Designing a minibinder against ZapA

The surface that the binder covered on ZapA, a cell division protein from a Bacillota bacterium, had two parts: the exposed edge of a strand, and a largely nonpolar patch formed by neighboring helices. The binder, 78 residues long, laid its third strand along that edge and its helix across the patch.

The target sequence was: MGEDRNKVNVRIFGEEYTLKGRANPEYIKEIAHYVDAIMQEIKERNPKLASTQVAVLAAVNIADLYFTSRWNEKGWAAREKGDDKPEGGEE

The starting binder was: NNIEVEIEINDDGTITVTVEIKDDDGEGYLEVEAKLPPGASLEEILLQLARQLVIVLTYVVFYLLRKEREAAEAAAQQ

Folding the sequences together gives this model.
């Protein structure tokens, strides 16, 4: 494993980043793609948002994913079945 | 695990913003680096930091969820 970290260059929401991690490079790229997709979706749904607001809402989206997954403790199998929440909350 | 932030003004005036999460050399480790052009305002630097923190947060969340799944699968096989 020569180097300790895998280096990946990615473009997320129009900005370039260098990511260095020990995970598989393809996995690191998937994380970057997921963030990009979330930010793009937020901007598409709310075109007037400033970039700062897009970042905040992306963070809220990720936090919601985490807590929803934890509350659905047994939901690891449900993730494979495409458990859905058709609407986000009214917050 | 620790989150560390570094902001450095380079010799050419560009600004490097680095967010790093430490994890004993495990797969939970990630470093995110971006460069801003010379003359970037404090507001632009803080925006860049916020975006990098979103990336780090996403990485951590997926890492933790994956570790939970792996542990559950291993326990089920024992």
């Amino acid at each position: 494993m020569g180097e300790d970290r895998n280096k990946v260059n990615v473009r997320i929401f129009g900005e370039e980043y260098t990511l260095k991690g020990r995970a598989n490079p393809e996995y690191i790229k998937e994380i970057a793609h997921y963030v990009d997709a979330i930010m793009q979706e937020i901007k598409e749904r709310n075109p007037k948002l400033a970039s700062t607001q897009v970042a905040v809402l992306a963070a809220v989206n990720i936090a919601d994913l985490y807590f929803t997954s934890r509350w659905n403790e047994k939901g690891w199998a449900a993730r494979e079945k495409g458990d859905d929440k058709p609407e986000g909350g009214e917050e | 695990n620790n989150i560390e932030v570094e902001i450095e003004i380079n010799d050419d005036g560009t600004i490097t913003v680095t967010v790093e999460i430490k994890d004993d050399d495990g797969e939970g480790y990630l470093e995110v680096e971006a460069k801003l052009p010379p003359g970037a305002s404090l507001e632009e630097i803080l925006l860049q930091l916020a975006r990098q923190l979103v990336i780090v947060l996403t990485y951590v969340v997926f890492y933790l969820l994956r570790k939970e799944r792996e542990a559950a699968e291993a326990a089920a096989q024992q």

All structures and binding outcomes here came from computer prediction, not from measurement. Each step edited the binder and was compared with the baseline, the best design up to that point.

Introducing E27->K, Q52->E and L64->D in the first step was predicted to lower binding sharply. No reliable bound structure emerged. In the binder's helix, Q52 had rested on target Y17 and L64 on target Y66, while loop residue E27 only grazed the target. Placing negative charges against those aromatic rings may have been costly, but the edits were not separated.

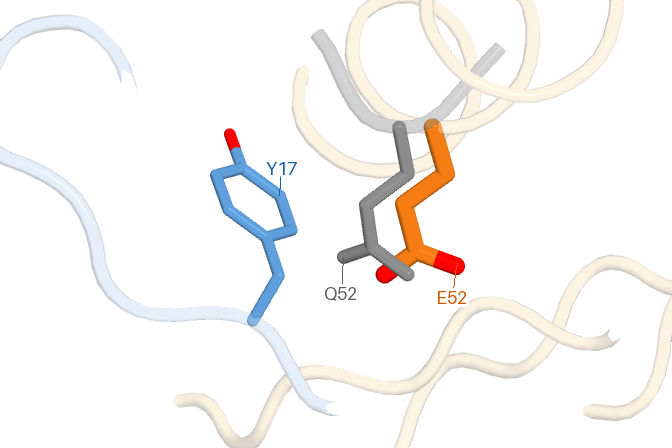
Q52->E beside target Y17, with the old side chain in gray, the new one in orange and the target in blue. Only one of the repeated predictions is pictured each time, with dashes for its possible hydrogen bonds; some don't hold up in repeat predictions, and the text doesn't count them.

The V54->E variant probably bound less strongly, according to the model. This helix valine had sat against target M39, A55, A58 and A59. Glutamate reached V35, A58 and A59 instead, which presumably put a charge in a nonpolar hollow with nothing to pair with.

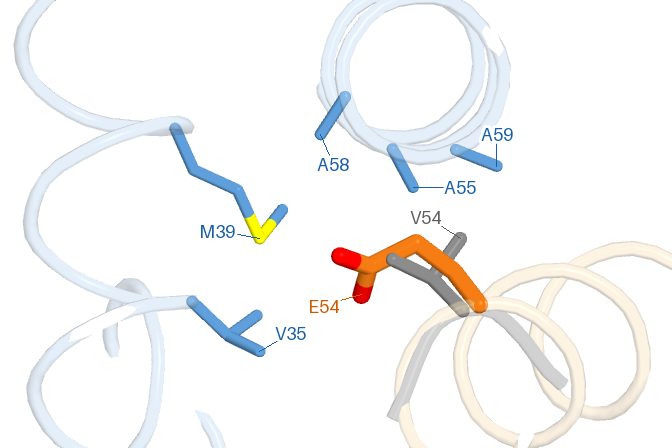
V54->E among target V35, M39, A55, A58 and A59.

Together, Y29->F, V54->T and Y59->F severely compromised predicted affinity, leaving no dependable pose. Loop residue Y29 had hydrogen-bonded to target R5, and helix residue Y59 had leaned on target Y27 and I31. Both lost their hydroxyls while the hollow at binder position 54 received one, so blame could not be assigned.

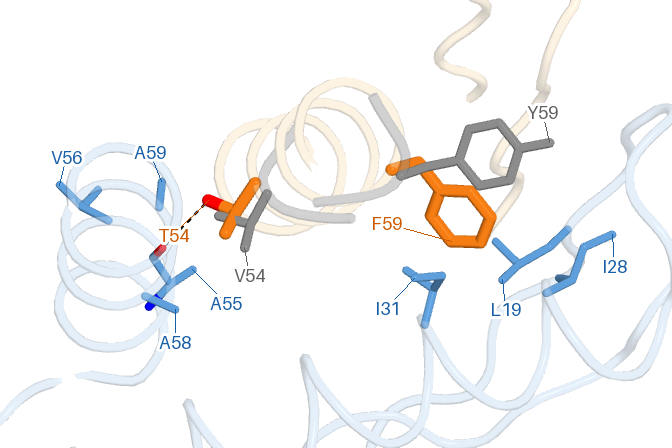
V54->T and Y59->F with target residues including I31, A55, A58 and A59.

Computed against the baseline, L47->V, V54->A and T58->V came out strongly negative for binding. The binder could not be placed with confidence. Its L47 had covered target S51 and T52, and its T58 had nestled among target I31, Y34, V35 and I62. Shrinking two helix side chains while removing a hydroxyl from a third may have spoiled the fit.

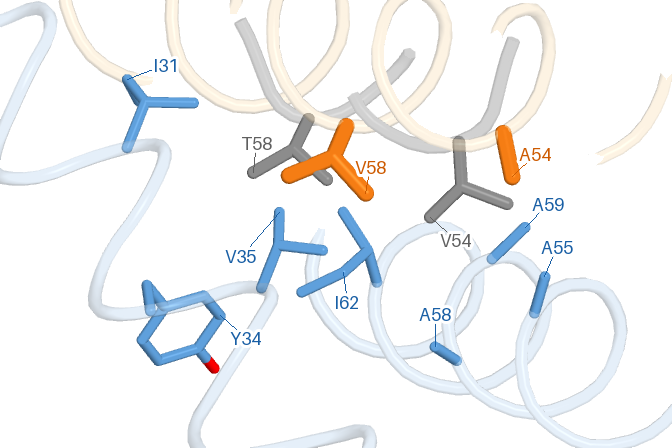
T58->V and V54->A near target I31, Y34, V35, A55 and I62.

Introducing Q48->M was predicted to raise binding. In the helix, glutamine had both touched and hydrogen-bonded to target Y17, and methionine kept only the packing. A flexible, nonpolar side chain plausibly suited the ring better. Elsewhere, binder E20 and G26 picked up polar contacts with target R22, while links to target R5 fell away. This design became the baseline.

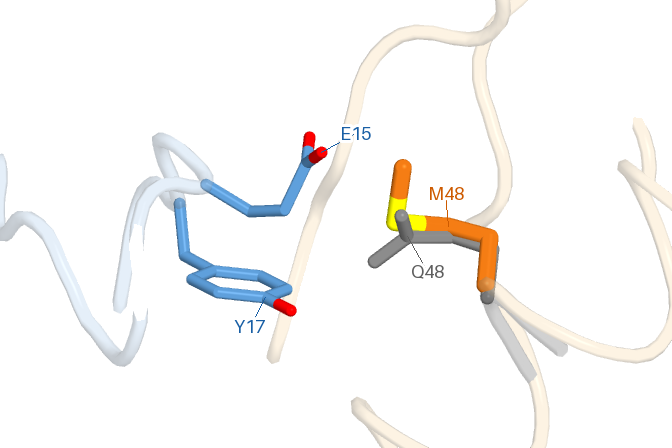
Q48->M beside target E15 and Y17.

The variant with A34->I and M48->K probably bound far less strongly, and the model found no convincing complex. Both binder residues had lain against target Y17, one from the strand and one from the helix. Isoleucine may have crowded the ring, or lysine may have undone the nonpolar contact.

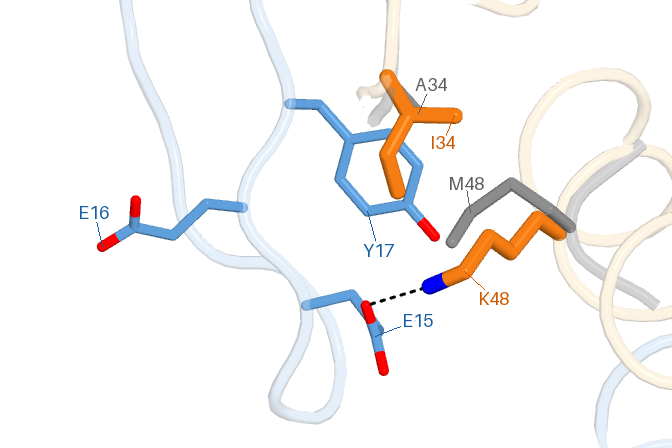
A34->I and M48->K near target E15, E16 and Y17.

The L65->Y edit badly compromised predicted affinity. This leucine, late in the binder's helix, had packed against target Y66 and S69, whereas tyrosine merely brushed S69. The larger, more rigid side chain apparently could not settle in the same space.

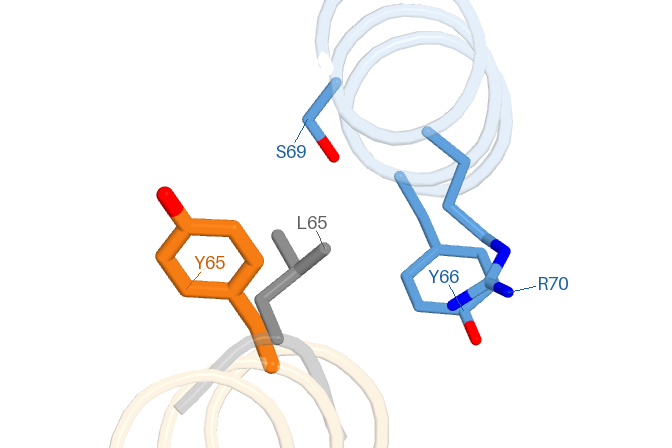
L65->Y next to target Y66, S69 and R70.

For V54->T alone, the computed outcome was negative for binding. Valine had touched target A55 in this baseline, while threonine hydrogen-bonded to that residue's backbone and touched target A58. The two side chains are nearly the same shape, so the likely lesson was that a new hydrogen bond did not repay the cost of burying a polar group.

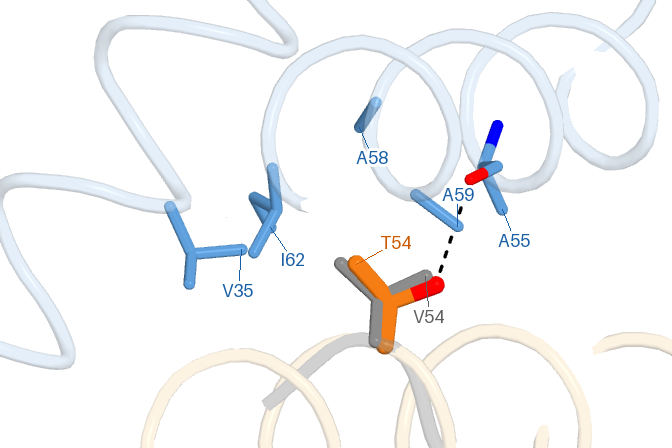
V54->T among target V35, A55, A58, A59 and I62.

Introducing E27->R was expected to lower binding greatly. Old and new loop residues alike only skimmed target R22, so direct contacts explained little. Bringing a positive charge near that arginine may have mattered, since binder E20 and Y29 both lost their hold on it.

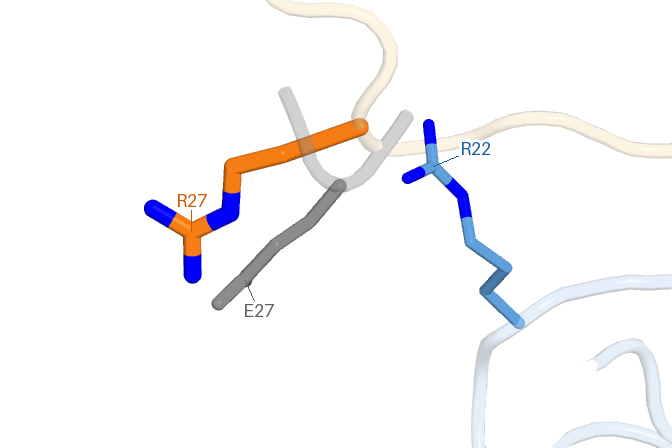
E27->R near target R22.

The variant combining G26->Q, Y29->D and F62->Y probably bound much less strongly in the model. In the binder's loop, position 26 lost its backbone hydrogen bond to target R22, and position 29 traded packing on R22 for a hydrogen bond to its backbone and a salt bridge with target R5. In the helix, tyrosine kept the phenylalanine's contacts with target I31, Y34 and L65 and added Y27. Losing a flexible glycine or the ring at position 29 may have outweighed these additions.

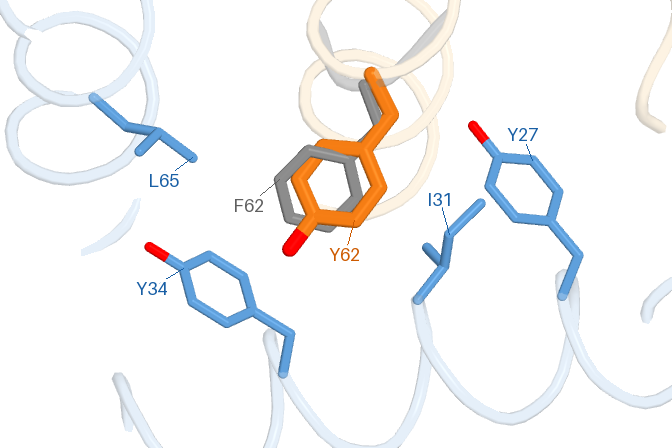
F62->Y against target Y27, I31, Y34 and L65.

The edits E33->D, A50->V and F62->I compromised predicted affinity. Binder D33 kept the backbone pairing with target T18 and added a salt bridge to target K20, while helix position 50 still scarcely met the target. Isoleucine at binder position 62 reached target Y27 but let go of target L65, perhaps filling the site less well than a ring.

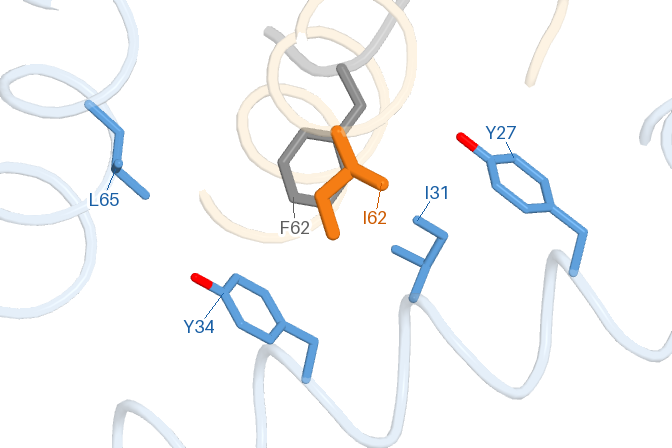
F62->I against target Y27, I31, Y34 and L65.

Set against the baseline, G28->N, F62->V and L64->F were computed to be strongly negative for binding, with no trustworthy pose. The loop glycine had hardly touched target R22. The helix edits shrank the side chain facing target I31, Y34 and L65 and enlarged the one facing target Y66. Any of the three could have been responsible.

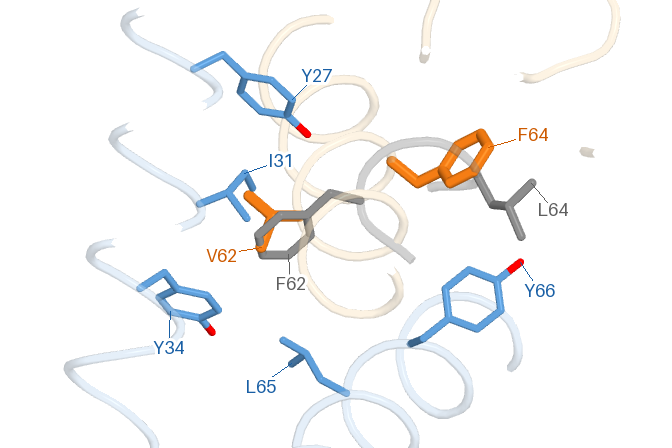
F62->V and L64->F near target I31, Y34, L65 and Y66.

Introducing R51->N and E68->D in the helix was predicted to raise binding. Arginine had formed a salt bridge with target E15 and a hydrogen bond with target S51, and asparagine hydrogen-bonded to target Y17 instead. Binder D68 gave up the glutamate's contacts with target Y66 and R70, while binder Y29 and E31 regained target R5. The surrendered salt bridges were apparently dispensable, though neither edit could take sole credit. Both entered the baseline.

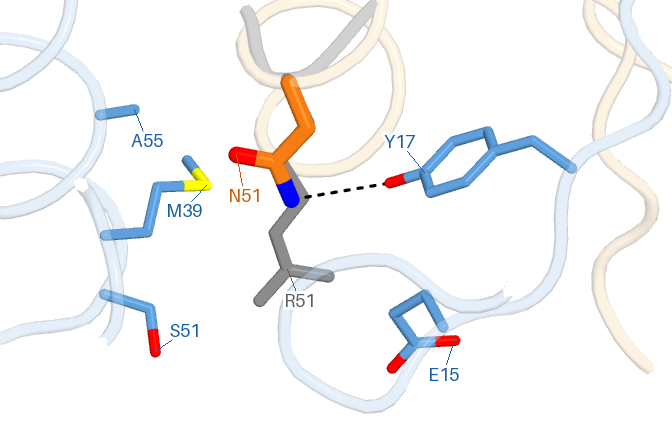
R51->N with target E15, Y17, M39, S51 and A55.

The variant with K35->T, E44->D and V54->T probably bound far more weakly, the model suggested. Binder positions 35 and 44 made no lasting target contact before or after. T54 again hydrogen-bonded to the backbone of target A55, and it touched target A58 and A59. That echoed the earlier threonine result, although the other edits might have added to the loss.

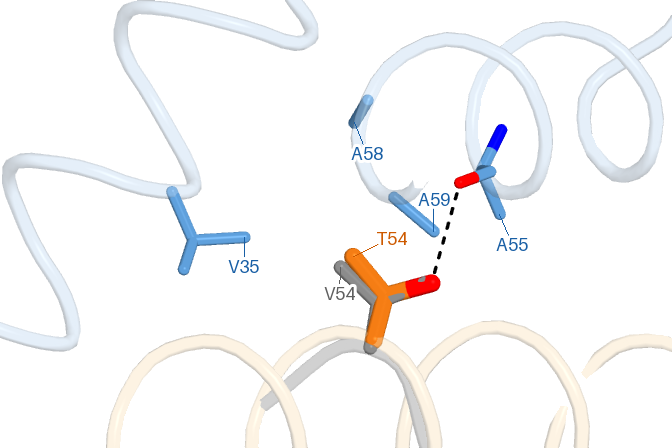
V54->T among target V35, A55, A58 and A59.

Making E27->R, E33->K and R69->F compromised predicted affinity. Binder K33 preserved the backbone pairing with target T18, and positions 27 and 69 remained at the fringe. Elsewhere, binder E31 lost target R5 and binder F62 lost target I31. Two charge reversals near the target's basic K20 and R22 were a possible cause.

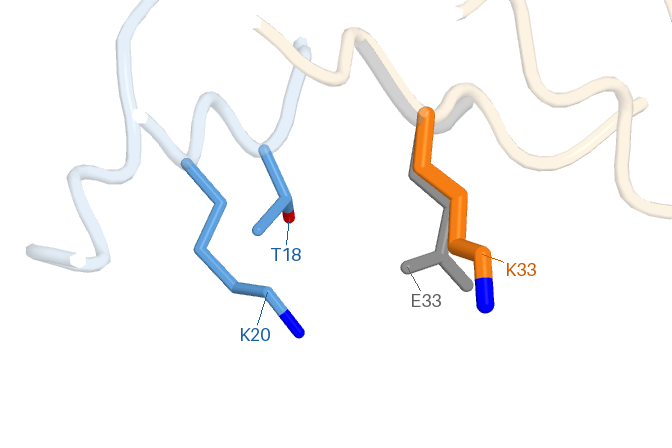
E33->K beside target T18 and K20.

The computed outcome of Y29->E was strongly negative for binding. The loop tyrosine had hydrogen-bonded to target R5 and packed on both R5 and R22, while glutamate only brushed target K20, G21 and R22. Opposite charge evidently could not replace a broad ring lying against arginines.

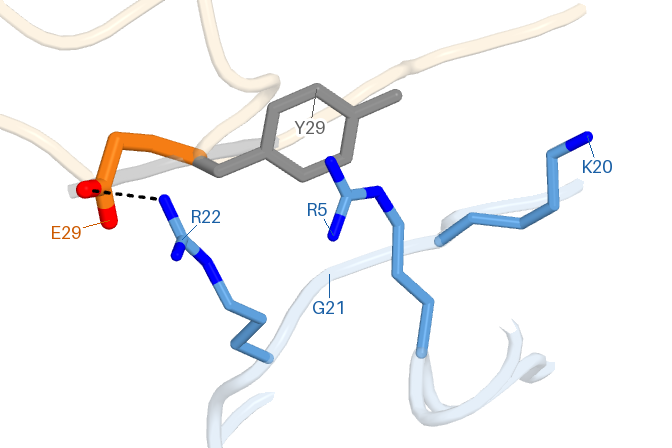
Y29->E near target R5, K20, G21 and R22.

Introducing N1->S, L47->A and N51->T was predicted to raise binding. The binder's first residue stayed clear of the target, and alanine at helix position 47 largely withdrew from target S51 and T52. Threonine exchanged the hydrogen bond to target Y17 for packing on Y17 and M39, and binder V54 gained target V35. The smaller side chains may have let the helix seat better, though none was tested alone. All three were carried forward.

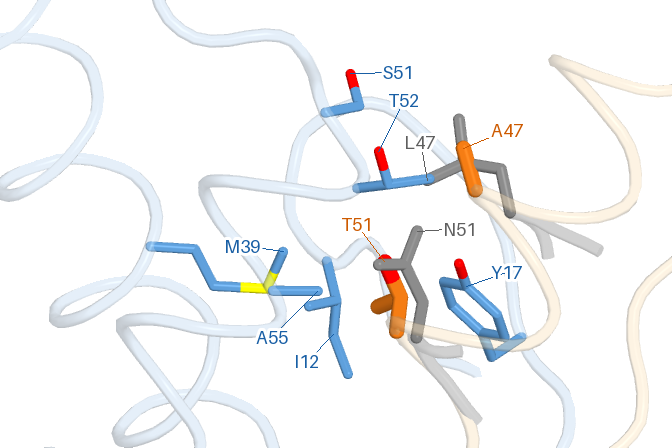
N51->T and L47->A with target I12, Y17, M39, S51, T52 and A55.

The variant with L30->K and V54->I probably bound much less strongly, by the model's estimate. On the strand, leucine had barely met target L19, K20 and G21, whereas lysine lay against target I28. Isoleucine kept target V35 and A55 but swapped A58 for A59, and binder T51 lost target M39. Extra bulk may have shifted the helix, or the new charge may have been unwelcome.

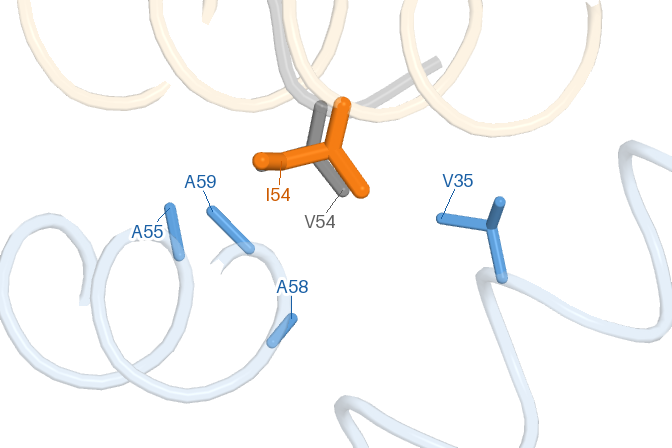
V54->I among target V35, A55, A58 and A59.

The best design overall therefore carried N1->S, L47->A, Q48->M, R51->T and E68->D. It was predicted to bind far better than the starting design, with a confidently modelled interface.

Its sequence was: SNIEVEIEINDDGTITVTVEIKDDDGEGYLEVEAKLPPGASLEEILAMLATQLVIVLTYVVFYLLRKDREAAEAAAQQ

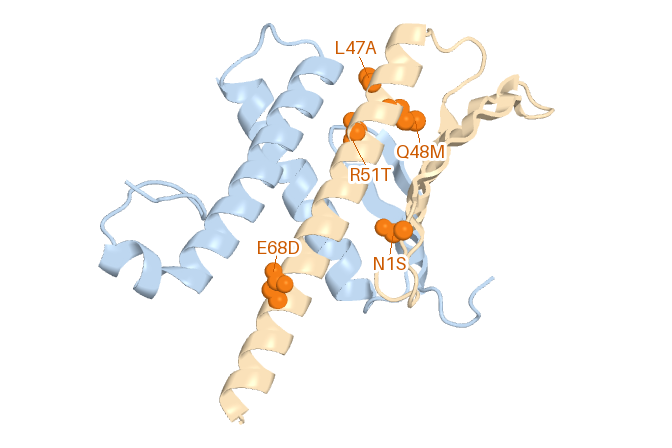
The final complex, with the target in pale blue, the binder in pale orange and the changed side chains as orange spheres.

What the predictions favored was a snug, mostly nonpolar helix face beside a paired strand. Binder E31 and E33 held the backbone of target K20 and T18, with E31 also forming salt bridges to target R5 and K20, and binder Y29 laid its ring on R5. Around target Y17, the preferred design had a small A34, a nonpolar M48, a compact T51 and an uncharged Q52. Along the helix, it had valine at position 54, with I55, L57, T58, Y59, V61 and F62 covering the nonpolar patch, and L64 and L65 against target Y66.

The predictions argued most directly against a charged or polar residue at binder position 54, tyrosine at 65, glutamate at 29 and arginine at 27. Replacing F62 or enlarging V54 was also disfavored, though only alongside other edits. On this surface, a close fit appeared to count for more than an extra hydrogen bond or salt bridge.